The target is a bacterial HEPN domain-containing protein: MQKTIDYWLEEAEEASKVADHLFEKKDFSYSLFFGHLAVEKIIKAIYIKKRNEHAPQIHNLVRLAEQAGIALSAEQKETLIIITAFNLESRYPDEKRSFRIKCTEQYTKVELTKIREVIKWLKSIMQS

The starting design is a minibinder of 74 residues: DFDDFDDELDDEEEREARRIIDLALRYYRRARNGGRPDEEDRERLERLAERARRRGLYFYYRLARVLLSLFFDQ

A model of the two together, with the target as the first chain:
Amino acid sequence: MQKTIDYWLEEAEEASKVADHLFEKKDFSYSLFFGHLAVEKIIKAIYIKKRNEHAPQIHNLVRLAEQAGIALSAEQKETLIIITAFNLESRYPDEKRSFRIKCTEQYTKVELTKIREVIKWLKSIMQS
Amino acid sequence: DFDDFDDELDDEEEREARRIIDLALRYYRRARNGGRPDEEDRERLERLAERARRRGLYFYYRLARVLLSLFFDQ
Repeated sequence: MQKTIDYWLEEAEEASKVADHLFEKKDFSYSLFFGHLAVEKIIKAIYIKKRNEHAPQIHNLVRLAEQAGIALSAEQKETLIIITAFNLESRYPDEKRSFRIKCTEQYTKVELTKIREVIKWLKSIMQS
Repeated sequence: DFDDFDDELDDEEEREARRIIDLALRYYRRARNGGRPDEEDRERLERLAERARRRGLYFYYRLARVLLSLFFDQ
């Protein structure tokens, strides 16, 4: 299982770098979509480390974190709800494309910073 | 908004998304190691884009087009 854990951690790092590259290209909503994927992949690594089982295919980060046995504060839960929406809103846009319009450079920069903080926190759980 | 659950995803949509995402991560890994995406990788991504378009998977079609631009229009 350690090889599988390392695989998910590598994929999380690559997803984070794709998110940064998309931000540089001003593809802001797609940047946040990959930001969600990076967080998801780290939570999957935690799941495997704690459960010694393959991680489920779940994009809802709160559900995935809870199944992985991660204790969530109210603030952490709220943050994961917001990040989960980057996947859902990207895949199920409304007619006015509200999510794409919402993803200005400033909004995206703030949310990527929050994502990096979440990634740092989750990595600390991995090393405990 | 966030009451929606993952189990609403079509298995075929999930498989298509995974193929496109895996190609993006592979291309980035190659770039980190000094490699460059080749014409076979470009053609593979173009085929995935066209497949997504035919199936009405608009998000994944646009994702594939964004990635083609990211990796091959430089």

The site is largely helical. A nonpolar patch, including target Val18, Leu22, Tyr30, Phe33, Phe34 and Leu37, receives the binder's second and fourth helices, with target Glu10, Glu11, Glu14 and Lys17 forming a charged rim. The binder's N-terminal stretch reaches target Arg91 and the loop carrying target His59 and Asn60. Every structure and outcome here is computed, and none is measured. Mutations are always in the binder, and each design is compared with its parent, the best design up to that point.

What does Asp6Asn/Arg18Pro/Leu25Phe do to the starting design? Predicted affinity decreases. In the parent, Asp6 hydrogen-bonds to the backbone of target His59 and Asn60, Arg18 grazes target Gln57, and Leu25 lies against target Glu11, Glu14 and Ala15. The variant cannot be placed reliably. Proline may disturb the second helix, but the lost charge at position 6 or the bulk at 25 could also matter.

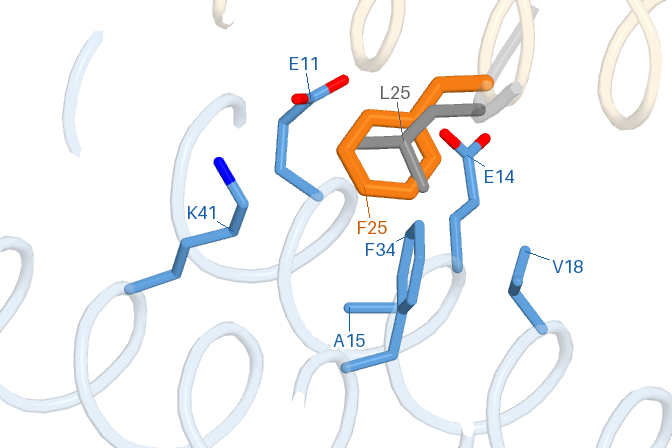
Leu25Phe, with the old side chain gray, the new one orange, and target residues including Glu11, Glu14 and Ala15 blue. These views use one predicted model apiece and draw its polar contacts as dashes; the description keeps to bonds found in a majority of the models.

How does Asp7Tyr/Ile21Thr/Leu63Gly compare? It is a much poorer predicted binder. The parent's Asp7 only brushes target Arg63, whereas Ile21 rests on target Phe33, Phe34 and Leu37, and Leu63 on target Tyr30 and Phe34. No dependable binding mode emerges for the variant, plausibly because threonine and glycine strip nonpolar surface from both helices covering the aromatic patch.

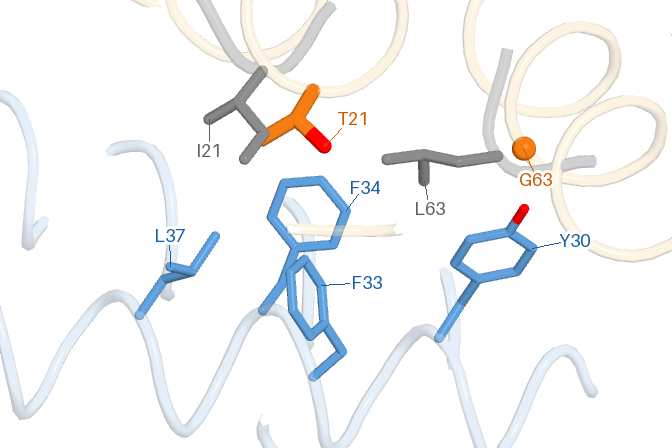
Ile21Thr and Leu63Gly beside target Tyr30, Phe33, Phe34 and Leu37.

What would you expect of Glu14Tyr/Arg32Gln/Phe59Tyr? The combination is computed to be strongly unfavorable. Binder Glu14 originally hydrogen-bonds to target His59, Arg32 sits near the similarly charged target Lys17, and Phe59 nestles among target Tyr30, Phe33, Ser90 and Arg91. The new contacts are uncertain. Losing the carboxylate or burying a hydroxyl at position 59 may outweigh any relief of repulsion.

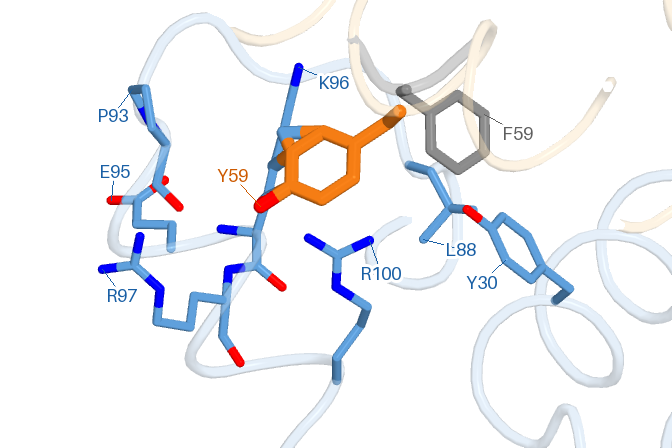
Phe59Tyr with target residues including Tyr30, Leu88 and Pro93.

And Phe59Leu/Leu70Phe, both in the fourth helix? Predicted affinity decreases sharply. The ring that meets target Tyr30 and Phe33 is removed, while another replaces the leucine lying against target His21, Leu22 and Lys25. With no trustworthy complex to inspect, this pair alone cannot tell us which exchange matters.

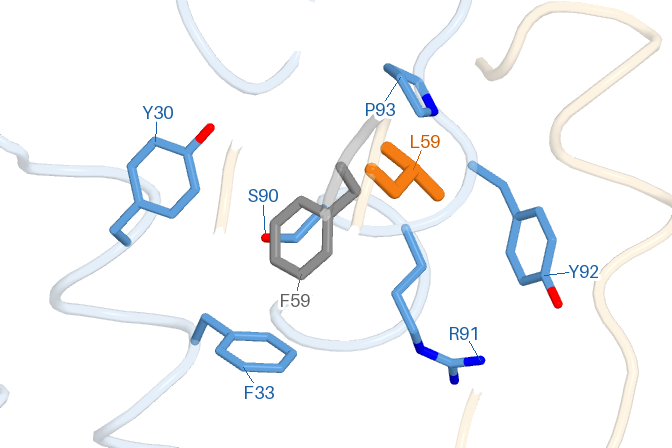
Phe59Leu, laid onto the parent's pose, among target Tyr30, Phe33, Ser90 and Arg91.

Where does Asp6Lys/Glu14Val/Val66Glu lead? It gives a far poorer predicted binder, whose position on the target is unresolved. Lysine and valine side chains cannot accept the hydrogen bonds that binder Asp6 and Glu14 make with the target's His59 loop. Val66 normally touches target Asp27 and Tyr30, so glutamate there might also be repelled by the aspartate.

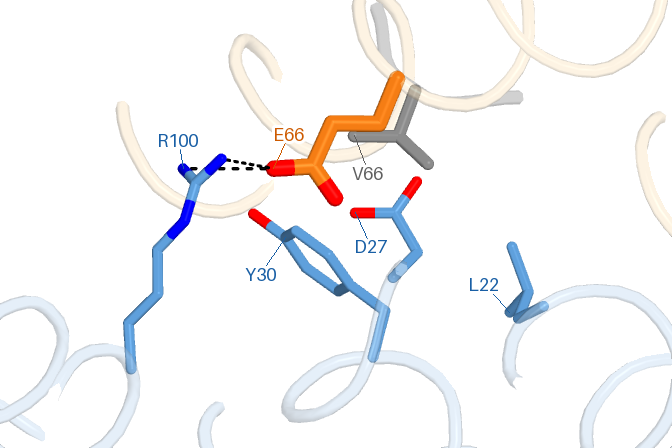
Val66Glu near target Leu22, Asp27, Tyr30 and Arg100.

Does Glu14Lys/Leu63Phe/Gln74His help or hurt? It is computed to be unfavorable. The terminal Gln74 merely skims target Lys25 in the parent, which makes the other mutations likelier causes. Lysine reverses the charge facing target His59, and phenylalanine may crowd target Tyr30 and Phe34 where leucine fits. The variant's placement is too doubtful to check either idea.

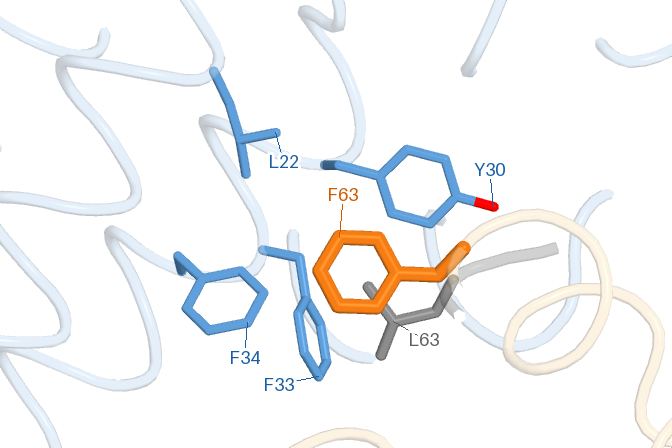
Leu63Phe with target Leu22, Tyr30, Phe33 and Phe34.

What follows from Leu9Asn/Ala24Leu/Arg29Trp? Predicted affinity decreases. In the parent, loop residue Leu9 leans on target His59, Arg91 and Tyr92, Ala24 meets target Phe34, and Arg29 forms salt bridges with target Glu10 and Glu14. The new arrangement is unclear, but tryptophan cannot form those ion pairs, asparagine offers less nonpolar surface, and leucine may be too large at position 24.

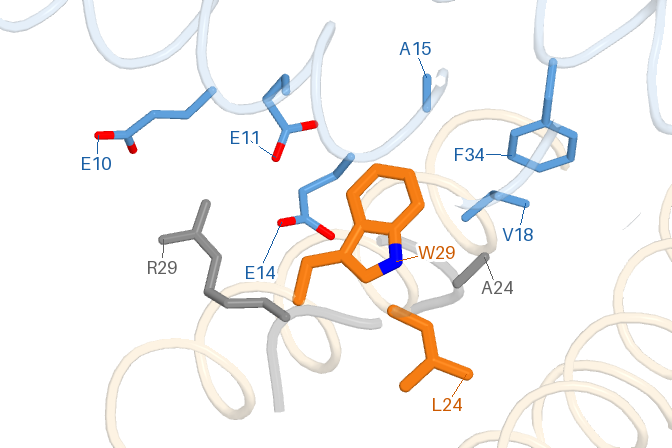
Arg29Trp and Ala24Leu with target residues including Glu10, Glu14 and Phe34.

Suppose three aromatics enter, as Asp6Phe/Ala24Tyr/Arg32Tyr: what then? The result is a much poorer predicted binder, without a well-defined docking position. Phenylalanine cannot reproduce the bonds from Asp6 to the backbone of target His59 and Asn60, and Tyr24 may lack room beside target Phe34. Any benefit of removing the positive charge near target Lys17 is hidden.

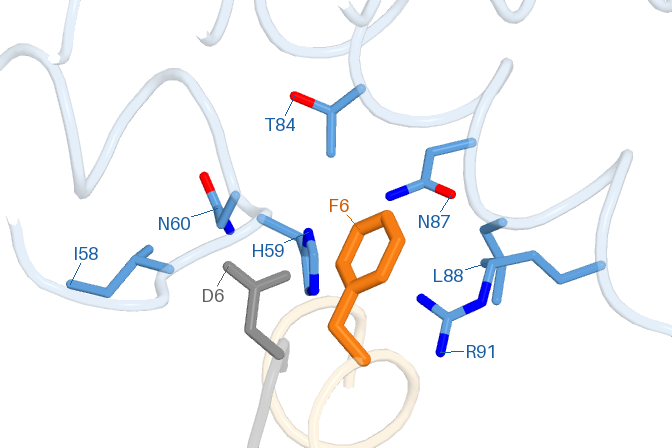
Asp6Phe with target residues including Ile58, His59 and Asn60.

How does Asp7Tyr/Arg29Gln/Phe59Gly fare? This set is computed to be unfavorable. Beyond altering a slight contact with target Arg63, it neutralizes the partner of target Glu10 and Glu14 and deletes the ring against target Tyr30 and Phe33. Either loss could contribute, though no reliable geometry is available to show how.

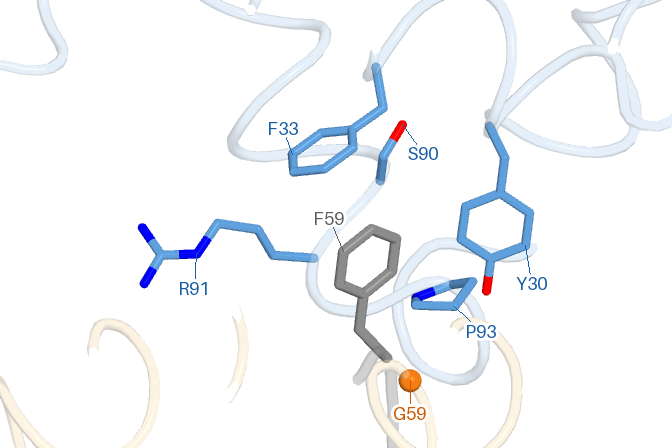
Phe59Gly amid target Tyr30, Phe33, Ser90, Arg91 and Pro93.

What about Phe2Tyr/Asp4Tyr, at the N-terminus? Predicted affinity is essentially unchanged, and the parent is kept. Phe2 rests on target Ile81 and Ala85, while Tyr2 finds no lasting partner, and position 4 has none before or after. This suggests that the Phe2 contact contributes little in this parent.

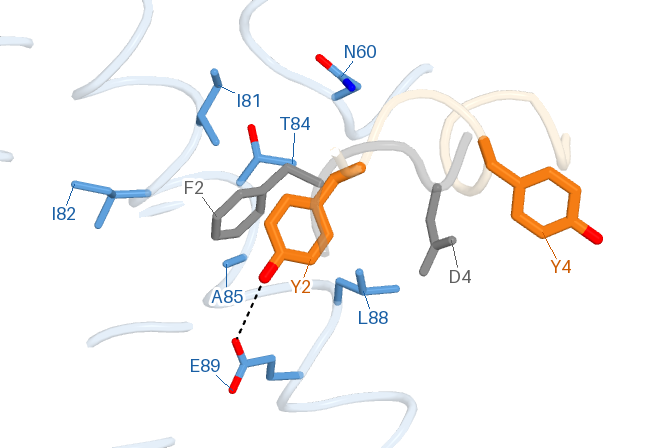
Phe2Tyr and Asp4Tyr with target residues including Asn60, Ile81 and Ala85.

Which way does Glu13Gln/Leu25Asp move the prediction? Computed affinity decreases steeply. Binder Glu13 makes only a glancing contact with target Tyr92, but Leu25 sits directly against target Glu11, Glu14 and Ala15. Although the variant has no settled placement, a reasonable inference is that aspartate both sacrifices packing and brings negative charge up to two glutamates.

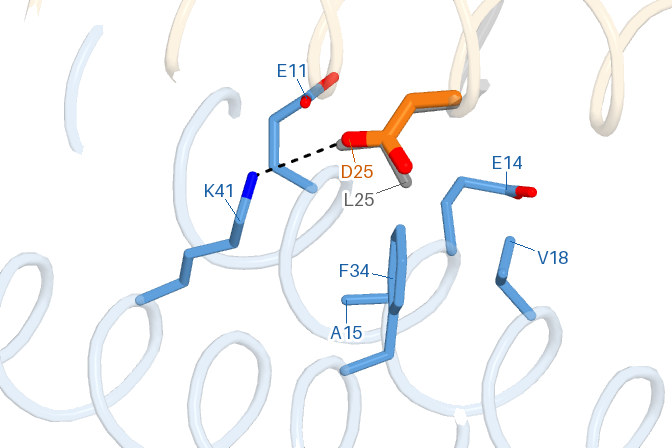
Leu25Asp with target residues including Glu11, Glu14 and Ala15.

What if one leucine shrinks and another grows, in Leu25Ala/Leu63Phe? The design is a poorer predicted binder, and its contacts cannot be assigned. Alanine would cover less of the target helix around Glu14 and Ala15, and phenylalanine would change the fit against target Tyr30 and Phe34. Both designs containing Leu63Phe lose ground, but neither isolates it.

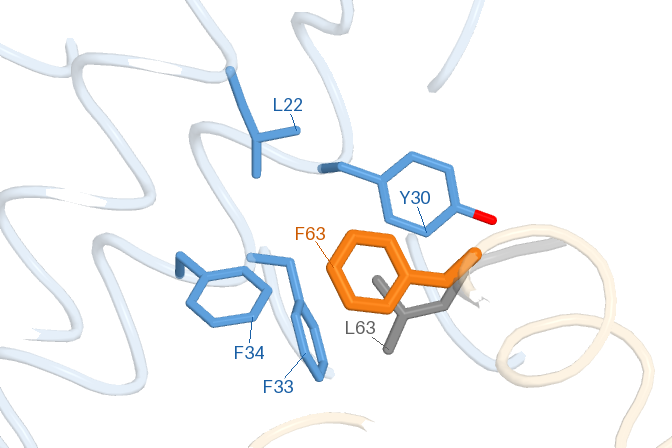
Leu63Phe beside target Leu22, Tyr30, Phe33 and Phe34.

What does Phe59Leu do alone? It is computed to be strongly unfavorable. The parent's ring contacts target Tyr30, Phe33, Ser90 and Arg91, and with leucine the binder no longer docks convincingly. Being hydrophobic is apparently insufficient here: the pocket seems to need phenylalanine's size and flat shape. This mutation could by itself account for the earlier result with Phe59Leu/Leu70Phe.

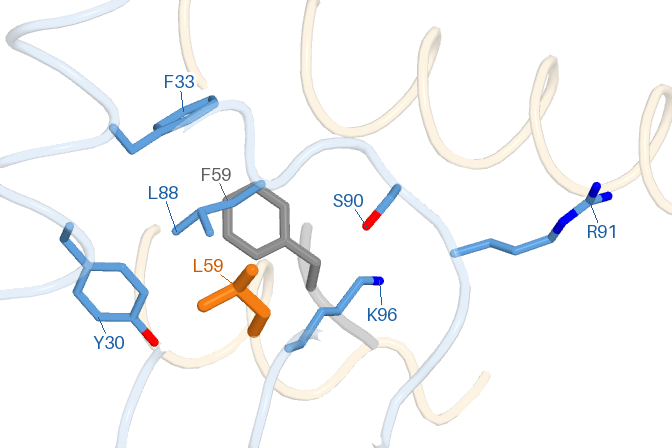
Phe59Leu with target residues including Tyr30, Phe33, Ser90 and Arg91.

What would you expect of Tyr28Gln/Phe71Tyr/Asp73Gly? Predicted affinity increases greatly, and this design becomes the parent. Tyr28, in the second helix, lies against target Lys17 and Val18. Glutamine keeps both contacts, reaches target Glu14 and hydrogen-bonds to target His21, so a flexible, neutral amide may suit this mixed-charge rim. Tyr71 now lightly touches target Val18, while position 73 stays out of contact.

Elsewhere, the backbone of Phe2 bonds to target Asn60, Phe5 meets target Asn87, and Glu13 bonds to target Tyr92. Binder Glu14 loses its packing against target His59, and Arg29 its salt bridge to target Glu14. The gain belongs to the three mutations together.

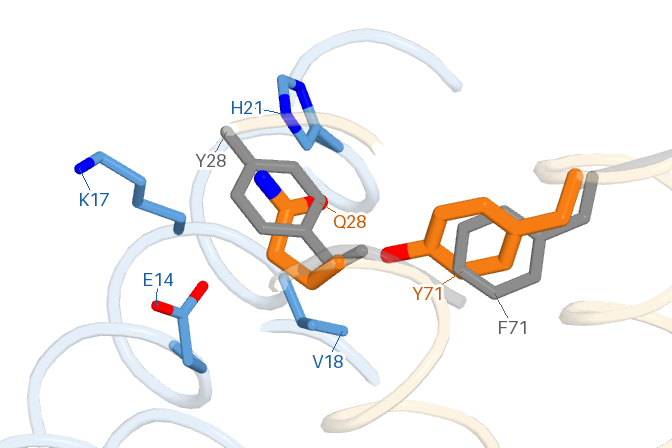
Tyr28Gln and Phe71Tyr with target Glu14, Lys17, Val18 and His21.

How does this parent respond to Glu13Asp/Gln28Arg/Tyr60Arg? The design is a far poorer predicted binder. Arg28 gains a salt bridge to target Glu14, but gives up the bond to target His21 and brings positive charge near target Lys17. Asp13 exchanges the hydrogen bond to target Tyr92 for an ion pair with target Arg91, while Arg60 loses tyrosine's bond and packing with that arginine. The links from Phe2 to target Asn60 and Asp7 to target Arg63 also disappear. New salt bridges evidently do not guarantee a better prediction.

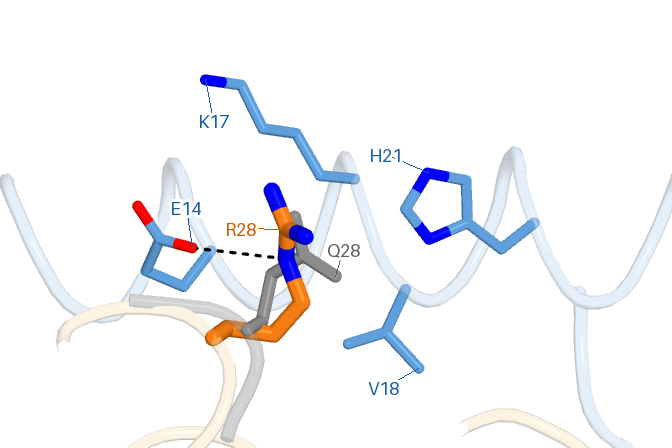
Gln28Arg beside target Glu14, Lys17, Val18 and His21.

And the single mutation Arg29Lys? It is computed to be roughly neutral and is not carried forward. In this parent Arg29 pairs with target Glu11 and lies along target Glu14. Lysine keeps the latter contact and pairs with target Glu10, as binder Arg32 now also does. The acidic rim seems to accommodate either positive side chain.

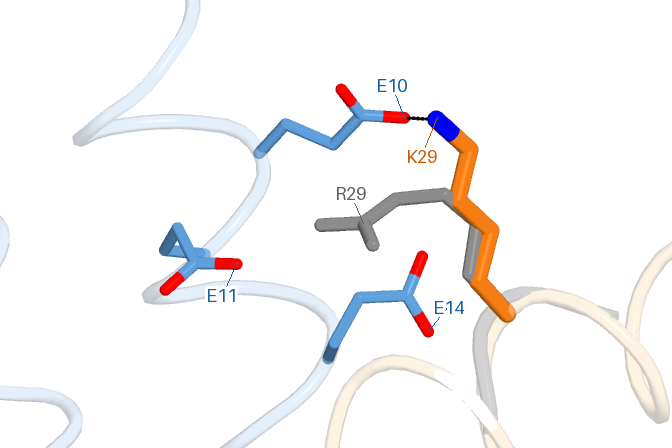
Arg29Lys facing target Glu10, Glu11 and Glu14.

What happens with Leu70Ala, near the end of the fourth helix? The mutation is computed to be favorable and joins the parent. Leucine's contacts with target His21, Leu22 and Lys25 give way to a hydrogen bond between the Ala70 backbone and target His21, and Tyr71 settles against the same histidine. The smaller side chain may let the helix end approach more closely. That apparently outweighs the contacts lost between Glu13 and target Tyr92, Leu25 and target Phe34, and Gln28 and target Glu14.

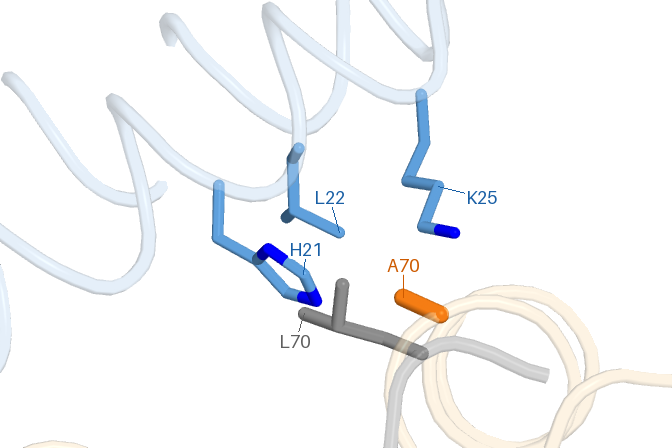
Leu70Ala with target His21, Leu22 and Lys25.

Where does Asp7Ile/Ala24Met/Val66Ile take us? Predicted affinity decreases markedly. Ile7 replaces a salt bridge to target Arg63 with a faint touch on target Gln57. Met24 meets target Val18 instead of Phe34, while Ile66 retains valine's partners, target Asp27 and Tyr30. Phe2 also lets go of target Asn60, Ile81 and Thr84. The lost ion pair or the added bulk may shift the binder, but their effects cannot be separated.

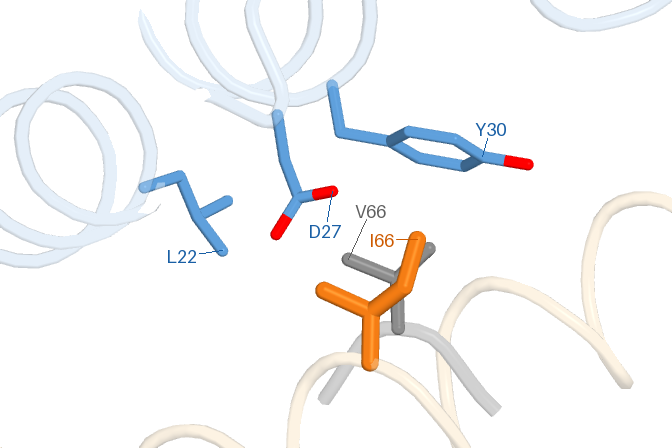
Val66Ile near target Leu22, Asp27 and Tyr30.

Does Arg19Ala/Tyr60Asn help or hurt? It yields a better predicted binder, and both mutations are kept. Position 19 has no persistent target contact in either form, and Asn60 abandons tyrosine's hydrogen bond and packing with target Arg91. Meanwhile Leu9 comes to rest on target Arg91 and Tyr92, and binder Glu14 on target His59, although Phe59 loses touch with target Tyr30. The contacts at the mutated positions do not explain the gain, which may be indirect.

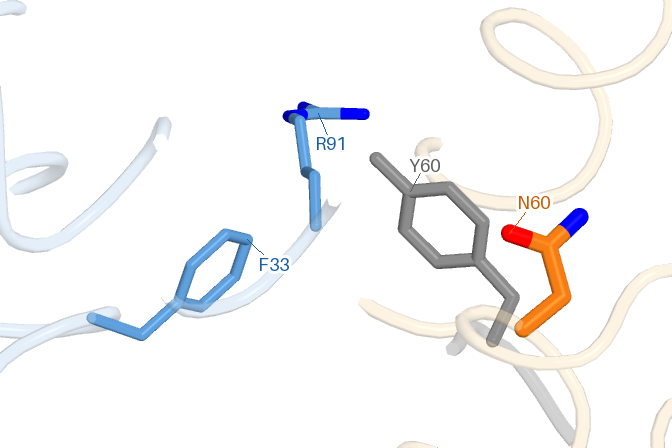
Tyr60Asn with target Phe33 and Arg91.

The best design overall thus carries Arg19Ala/Tyr28Gln/Tyr60Asn/Leu70Ala/Phe71Tyr/Asp73Gly. It is a far better predicted binder than the starting design, and its interface is modelled with confidence.

Its sequence is: DFDDFDDELDDEEEREARAIIDLALRYQRRARNGGRPDEEDRERLERLAERARRRGLYFNYRLARVLLSAYFGQ

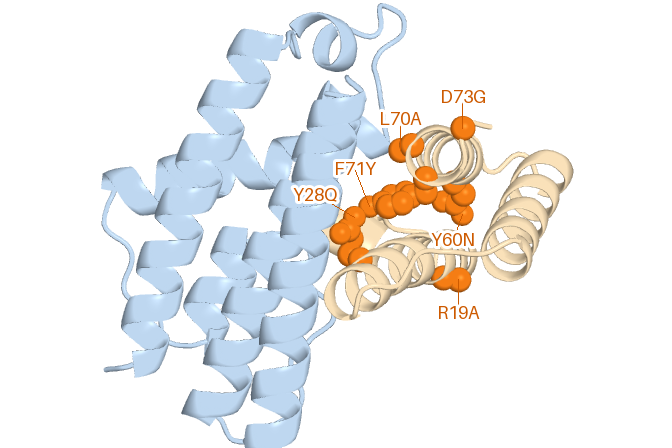
The whole final complex, with the target pale blue, the binder pale orange, and side chains that differ from the start as orange spheres.

So what does this target want from a binder? The predictions favor a closely fitted nonpolar center. The clearest requirement is phenylalanine at binder position 59, against target Phe33, Ser90 and Arg91, where leucine alone is very costly. Evidence from combined mutations also supports keeping Ile21 and Leu63 on the aromatic patch, a small Ala24 beside target Phe34, Leu25 over target Ala15, and Val66 against target Asp27 and Tyr30.

Around that center, the predictions favor acidic side chains at binder positions 6 and 14 for the target's His59 loop, and arginine or lysine at 29 for the acidic rim. Near target His21 they favor alanine over leucine at 70, a gain seen in isolation. Neutral Gln28, Tyr71 and Gly73 are supported only as a group, as are Ala19 and Asn60.

The changes to avoid, judging mostly from designs with several mutations, are bulk at position 24, proline within the second helix, acids at 25 or 66 facing the target's own acids, and polar or very small replacements for the residues covering target Tyr30, Phe33 and Phe34.